# Shaping a nanobody for malonate decarboxylase acyl carrier protein

A histidine sits on one strand of malonate decarboxylase acyl carrier protein, with an aspartate beside it and leucines and glutamates nearby. That mixed surface was the target for a 119-residue nanobody. All structures and binding effects here were predicted by a model, so experiments might tell a different story.

Target sequence: METLRYRFDGRNGARTGLDHALVGVVASGNLEVLVERVPLGGAMEIEIVTAARGFGEIWQAVLDDFAARHSLQDVRISINDVGATPAVVSLRLEQAIDVLQGADA

Starting nanobody: QVQLVESGGGLVQAGGTLKLSCAASGSISSLHSMAWYRQAPGKQRELVASIRYNGETSYADSVKGRFTISKDNAENTLYLRMNSLKPEDTAVYYCKALRLAYGRLTPYWGQGTQVTVSS

The predicted pose of the binder on its target:
Amino acid sequence: METLRYRFDGRNGARTGLDHALVGVVASGNLEVLVERVPLGGAMEIEIVTAARGFGEIWQAVLDDFAARHSLQDVRISINDVGATPAVVSLRLEQAIDVLQGADA
Amino acid sequence: QVQLVESGGGLVQAGGTLKLSCAASGSISSLHSMAWYRQAPGKQRELVASIRYNGETSYADSVKGRFTISKDNAENTLYLRMNSLKPEDTAVYYCKALRLAYGRLTPYWGQGTQVTVSS
Repeated sequence: METLRYRFDGRNGARTGLDHALVGVVASGNLEVLVERVPLGGAMEIEIVTAARGFGEIWQAVLDDFAARHSLQDVRISINDVGATPAVVSLRLEQAIDVLQGADA
Repeated sequence: QVQLVESGGGLVQAGGTLKLSCAASGSISSLHSMAWYRQAPGKQRELVASIRYNGETSYADSVKGRFTISKDNAENTLYLRMNSLKPEDTAVYYCKALRLAYGRLTPYWGQGTQVTVSS
């Protein structure tokens, strides 16, 4: 079990209509993603609890790509990962944004 | 089911102090996070401060250094201590909690307490 934290400052995305979102599952090859509003001065913070150790550089690359495509501000994304691939991670992150913005209301 | 009831609001002069309480009908020790929001007349609701299950706190820039969020798990109560109050802090203050359990996320909201800061 490994815990990783990433922070992206200077975010300027529009505020969403929801204060939280939950997607995914804690199951082999998958991840649970929780998004909540937190007063972070225009930052997005991502915390990962993962079953796989030593993948911090891969996580950084996936999250850099996500942050380049989305400018969420004042959110904490909490990820509980059980061996998901980069594609599954990206899918769950996109789903979490959709829910947070009310797309599947 | 958790019910949240805010109290401690009122009228105070600028520079004064108030302490808001949010009493929960159940245990708060199992909640993922709790927060204070506020809404002034004609404005959108804004997040003021939050506290996580691990005690980690965060504050809006407009209140940093003046407000302190805390909780007492034994009393099942969330607090907001507000010092150096300004007329701009006038708003209805709301308590929010999030429960994350068994793959479900459940929000709870209080009904709010009015804070009025006179110049």

Residues are numbered sequentially along each chain, without an antibody numbering scheme. Every substitution was in the nanobody, and each mutant was compared with the parent sequence, the best design up to that point.

## S58A and L105A

In CDR2, S58 rested against target P39. In CDR3, L105 lay across target H20, A21, L22 and L34.

The mutant outperformed the starting design in silico and became the parent sequence. A58 still met P39, while A105 kept L22 and hydrogen-bonded to H20 through its backbone. Nanobody L100 reached target L34, although K96 lost its hydrogen bond to H20. The smaller side chain at 105 may have let CDR3 settle differently.

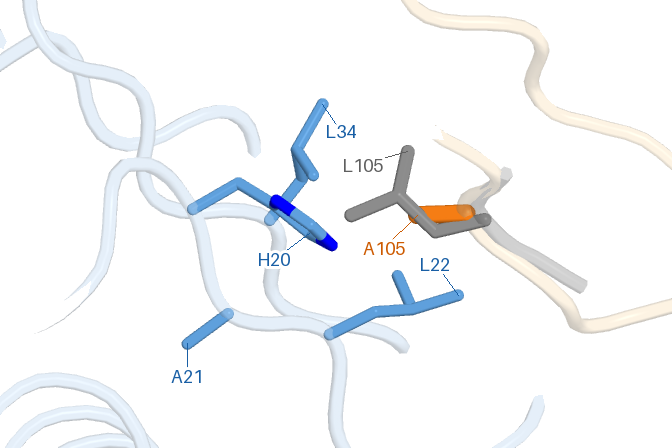
L105A near target H20, A21, L22 and L34, with the old side chain gray, the new one orange and target residues blue. Only one of the repeated predictions is pictured each time, with dashes for its possible hydrogen bonds; the text follows the consensus of the predictions, so the two can differ.

## R52E and A58L

CDR2's R52 formed a salt bridge with target E47 and a hydrogen bond with S78, despite lying near the target's positive R5 and R76. A58 touched target P39.

This pair underperformed badly in silico and was dropped. E52 paired with R76 but sat close to target E36, while L58 spread over V38, P39 and L40. Reversing the charge probably just traded one repulsion for another.

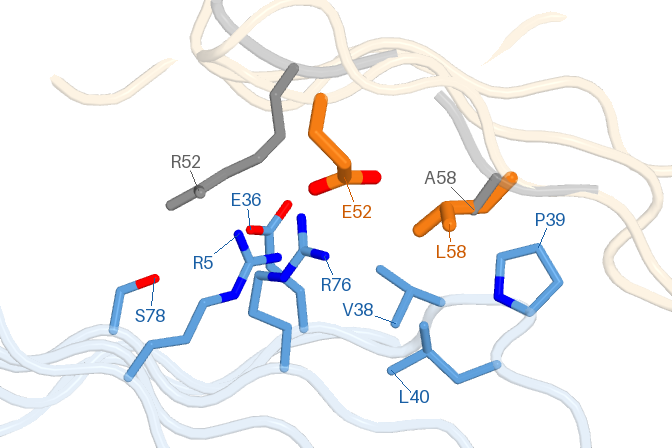
R52E and A58L among target R5, E36, V38, P39, L40, R76 and S78.

## L98P and G103R

Both positions lie in CDR3, where L98 leaned on target H20 and E36, and G103 only grazed target L22.

In silico, the mutant fell far short of the parent sequence, and the model could not place it confidently. Adding a proline and removing a glycine both restrict a backbone, so either could have distorted the loop.

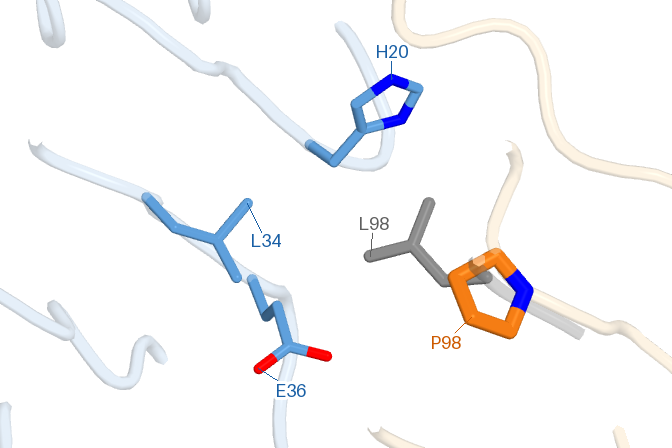
L98P overlaid on the parent pose, near target H20, L34 and E36.

## L98M and R104Y

L98 spanned target H20 and E36, whereas R104, also in CDR3, scarcely reached target L22.

The combination underperformed in silico. M98 kept H20 but lost E36, and Y104 remained peripheral. Flexible methionine may have filled the space less snugly than leucine.

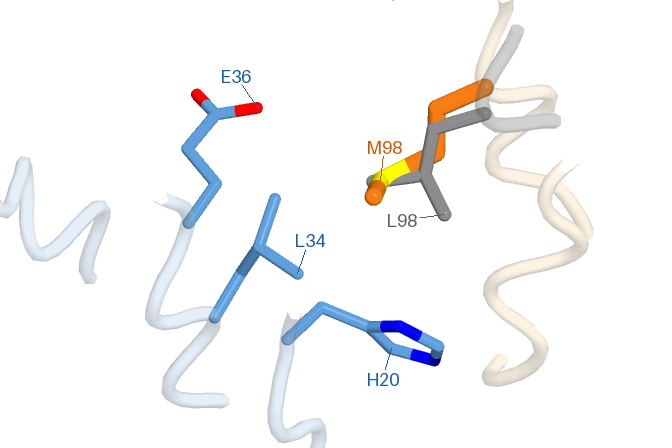
L98M beside target H20, L34 and E36.

## G103V and A105L

G103 brushed target L22, and A105 contacted both L22 and H20.

These substitutions underperformed heavily in silico, leaving no reliable binding geometry. The starting design had accommodated L105, so branched valine may have been the harder change for the loop, though it was never tested alone.

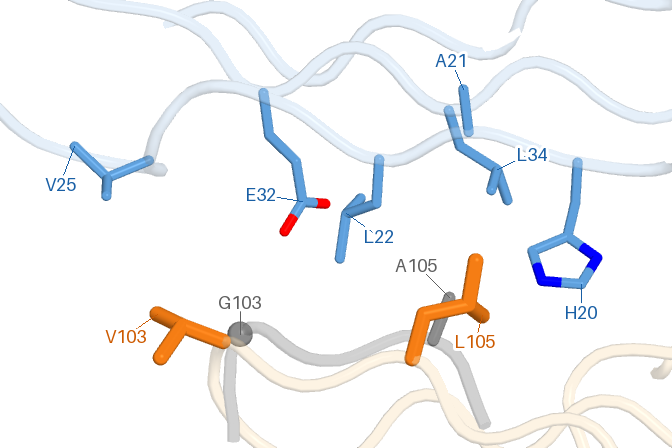
G103V and A105L with target H20, A21, L22, V25, E32 and L34.

## S50I and L98I

S50, in CDR2, skimmed target V38 and P39. L98 sat against target H20 and E36.

The parent sequence far outperformed this mutant in silico, and the mutant's placement was uncertain. Isoleucine branches right next to the backbone, which might have crowded either position.

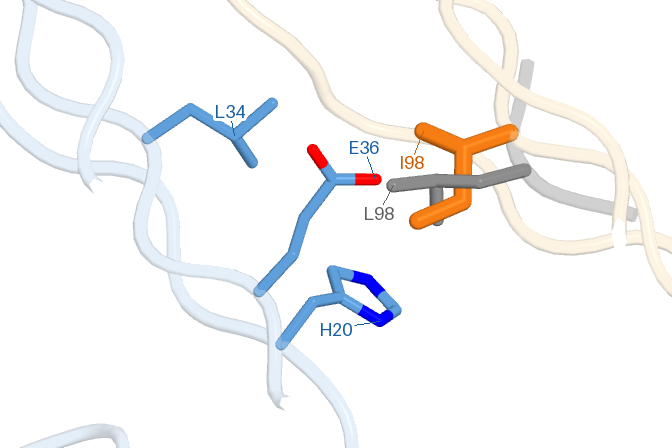
L98I near target H20, L34 and E36.

## S30R, H32R, L100F and T106D

In CDR1, H32 touched target L34 and hydrogen-bonded to E36. CDR3's L100 also met L34, while S30 and T106 had no consistent partners.

Together, the four outperformed the parent sequence in silico and were carried forward. Nanobody R32 kept L34, formed a salt bridge with E36 and took over the hydrogen bond to target S78 from R52. F100 covered target L22, E32 and L34. With R30 and D106 making no steady contact, the charge pair and the broader aromatic cover were the likeliest contributors.

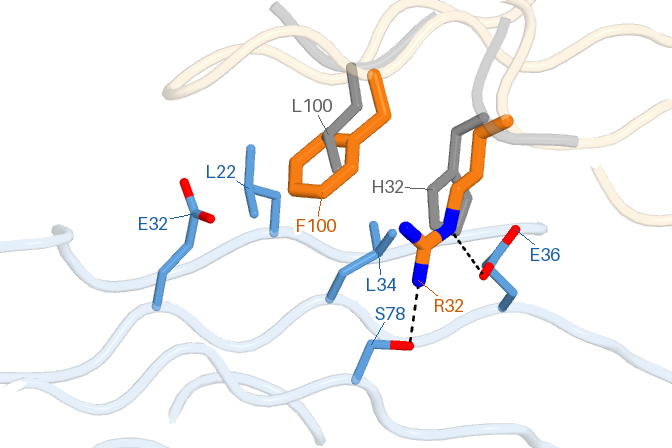
H32R and L100F with target L22, E32, L34, E36 and S78.

## R32K and Y59F

Nanobody R32 engaged target L34, E36 and S78. Y59, in CDR2, lay at the fringe of target P39.

Conservative as they were, the substitutions underperformed by a wide margin in silico. K32 retained only L34, and F59 stayed marginal. Lysine preserved the charge but apparently lacked the reach and hydrogen-bonding spread of arginine's guanidinium group.

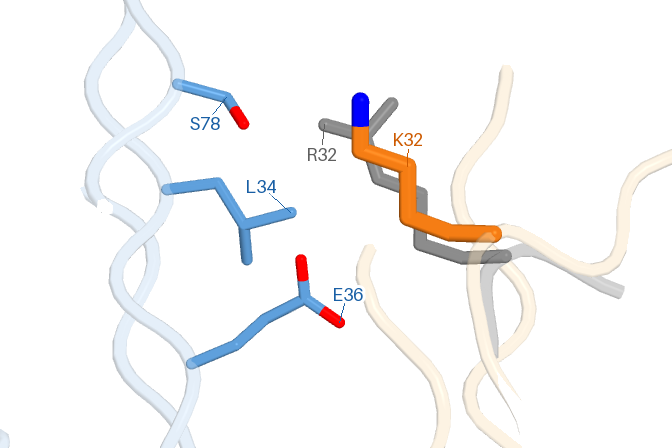
R32K beside target L34, E36 and S78.

## F100I and R104D

F100 covered target L22, E32 and L34, while R104 hardly met L22.

This mutant underperformed in silico. I100 touched only L34, and D104 remained at the edge. Isoleucine was probably too small to span the patch, although the charge reversal could also have mattered.

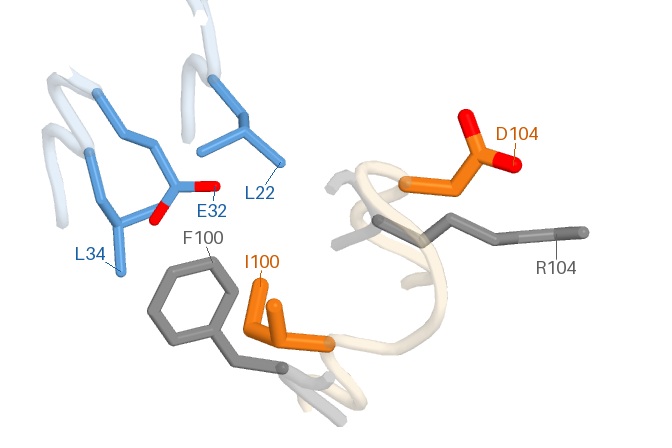
F100I and R104D near target L22, E32 and L34.

## S33A, E56A, F100V and P107K

CDR1's S33 hydrogen-bonded to target E36, and CDR2's E56 sat near the like charge of target E47. In CDR3, F100 lay over the target's leucine patch and P107 against H20.

The set severely underperformed in silico, with no dependable pose. Losing a hydroxyl and an aromatic ring together may have cost too much, but no single cause could be separated.

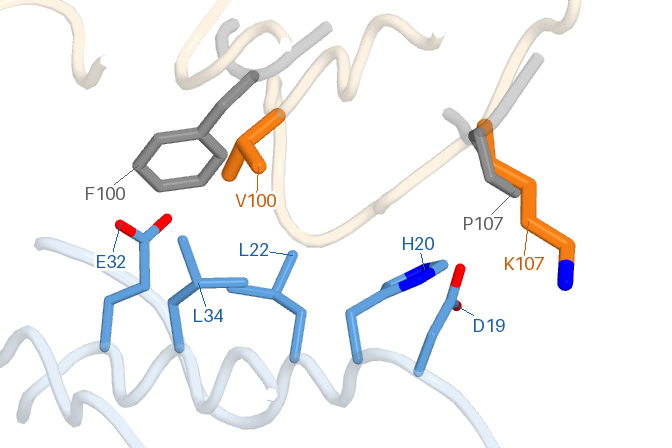
F100V and P107K with target D19, H20, L22, E32 and L34.

## F100V and P107E

F100 reached target L22, E32 and L34, and P107 rested on target H20.

In silico, the parent sequence outperformed this pair. V100 held only L34, as isoleucine had. E107 hydrogen-bonded to H20 but approached the target's negative D19, which nanobody W109 stopped touching. Reduced cover and charge repulsion plausibly outweighed the new bond.

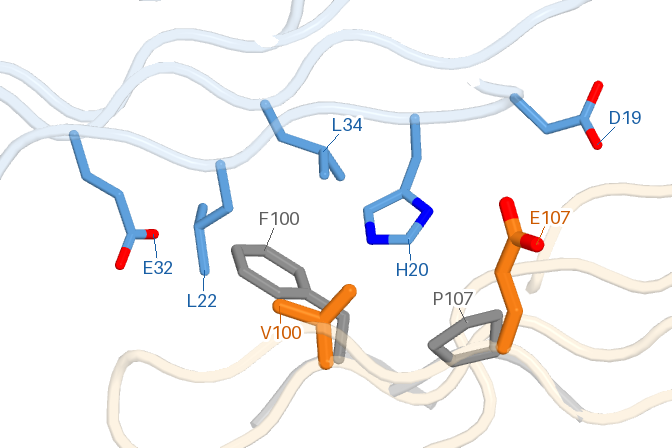
F100V and P107E near target D19, H20, L22, E32 and L34.

## A58Y and A105I

The nanobody's A58 and A105 sat against target P39 and L22, respectively.

Enlarging both underperformed drastically in silico, and the model found no convincing placement. As with the earlier leucines at these positions, the added bulk may have kept the surfaces from fitting closely.

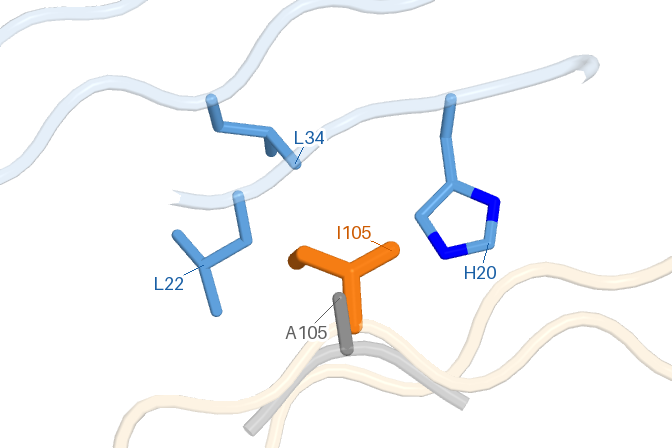
A105I overlaid on the parent pose, beside target H20, L22 and L34.

## R99D and P107S

Within CDR3, R99 had no regular target partner, and P107 contacted target H20.

The mutant outperformed the parent sequence in silico and replaced it. S107 hydrogen-bonded to target D19, while D99 still made no steady contact. A small, neutral donor seemed to suit the aspartate, though an indirect effect of D99 remained possible.

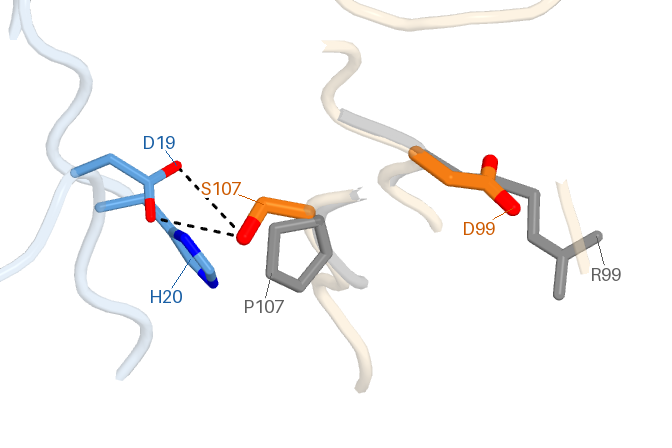
R99D and P107S with target D19 and H20.

## L98A, F100Q, D106H and S107R

L98 met target H20 and E36, and F100 covered L22, E32 and L34. D106 just brushed target H20, while S107 bonded to D19.

Here the mutant underperformed sharply in silico, and its position on the target was unresolved. Stripping the hydrophobic side chains from 98 and 100 probably removed much of CDR3's grip.

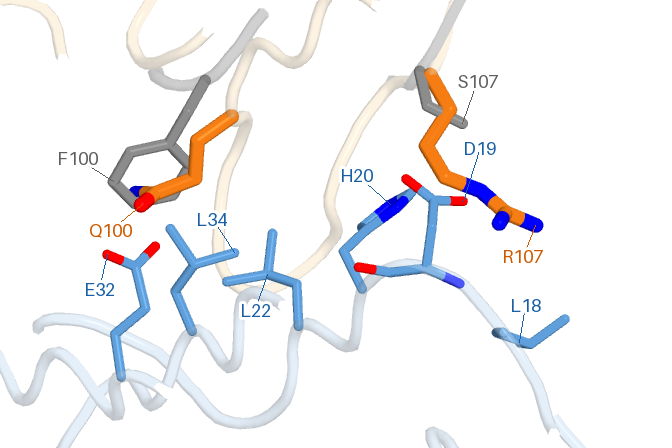
F100Q and S107R overlaid on the parent pose, near target L18, D19, H20, L22, E32 and L34.

## S33L and R52H

S33 hydrogen-bonded to target E36. R52 paired with target E47 and lay along R76.

The result greatly underperformed in silico. L33 touched E36 but could not hydrogen-bond to it, and H52 only skimmed E36 and R76. Losing both polar links likely explained the drop.

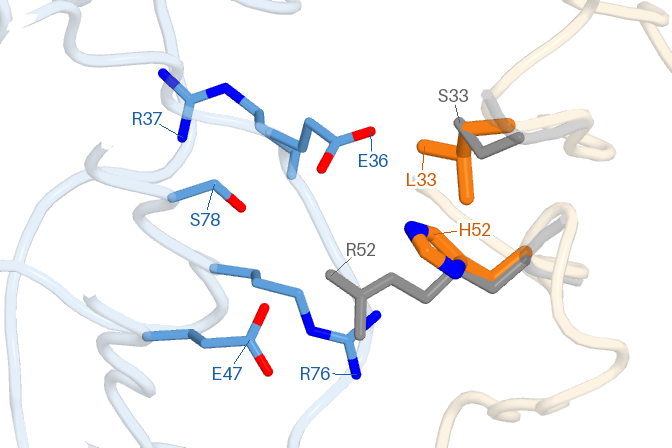
S33L and R52H among target E36, R37, E47, R76 and S78.

## L98R, Y102N, G103I and S107K

L98 contacted target H20 and E36, and S107 bonded to D19. Y102 grazed target E32, to which the backbone of G103 now hydrogen-bonded.

These CDR3 substitutions underperformed markedly in silico, falling far behind with no trustworthy pose. The added positive charges brought no predicted benefit despite the nearby acids, perhaps because replacing L98 and G103 disturbed the loop.

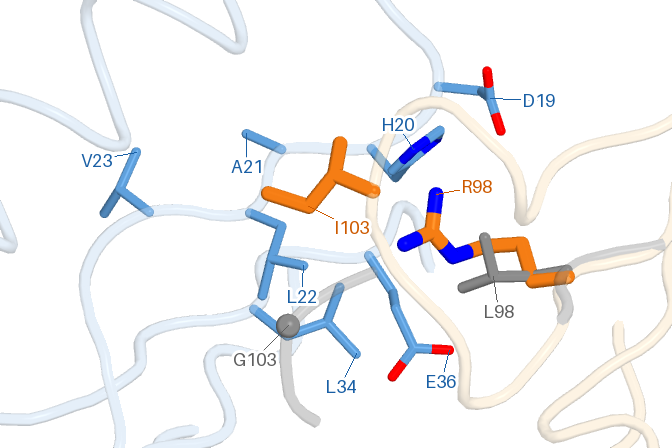
L98R and G103I overlaid on the parent pose, near target D19, H20, A21, L22, V23, L34 and E36.

## What the target wants

The best design carried S30R, H32R, S58A, R99D, L100F, L105A, T106D and P107S. It far outperformed the starting nanobody in silico, with a confidently predicted interface.

Final nanobody: QVQLVESGGGLVQAGGTLKLSCAASGSISRLRSMAWYRQAPGKQRELVASIRYNGETAYADSVKGRFTISKDNAENTLYLRMNSLKPEDTAVYYCKALDFAYGRADSYWGQGTQVTVSS

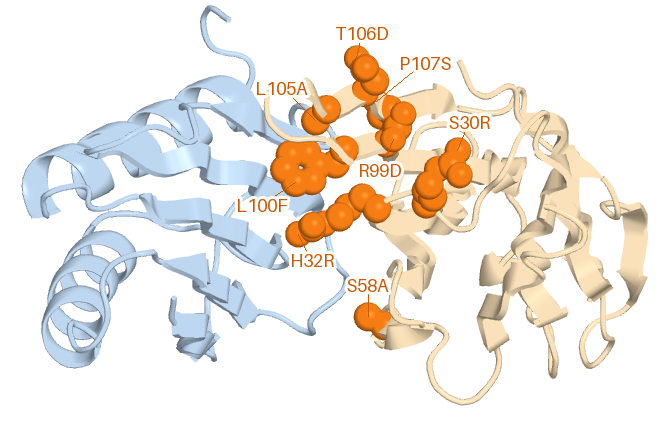
The final complex, with the target pale blue, the nanobody pale orange and side chains that differ from the start as orange spheres.

The predictions favor meeting the target's acids with well-placed polar partners: nanobody R32 and S33 for E36, R52 for E47, and K96 and S107 for D19. Nanobody E56 answers target R76 in turn.

For packing, they favor leucine at 98 against target H20 and E36, phenylalanine at 100 across target L22 and L34, and framework L47 against target R37, V38 and P39. Small residues suit the rest: alanine at 58, and G103 and A105, whose backbones bond to target E32 and H20.

The models argue against bulk at 58, 103 and 105, a smaller side chain at 100, a charge at 107, and replacing L98, R32 or R52. Since substitutions always came in groups, each of these preferences remains an inference.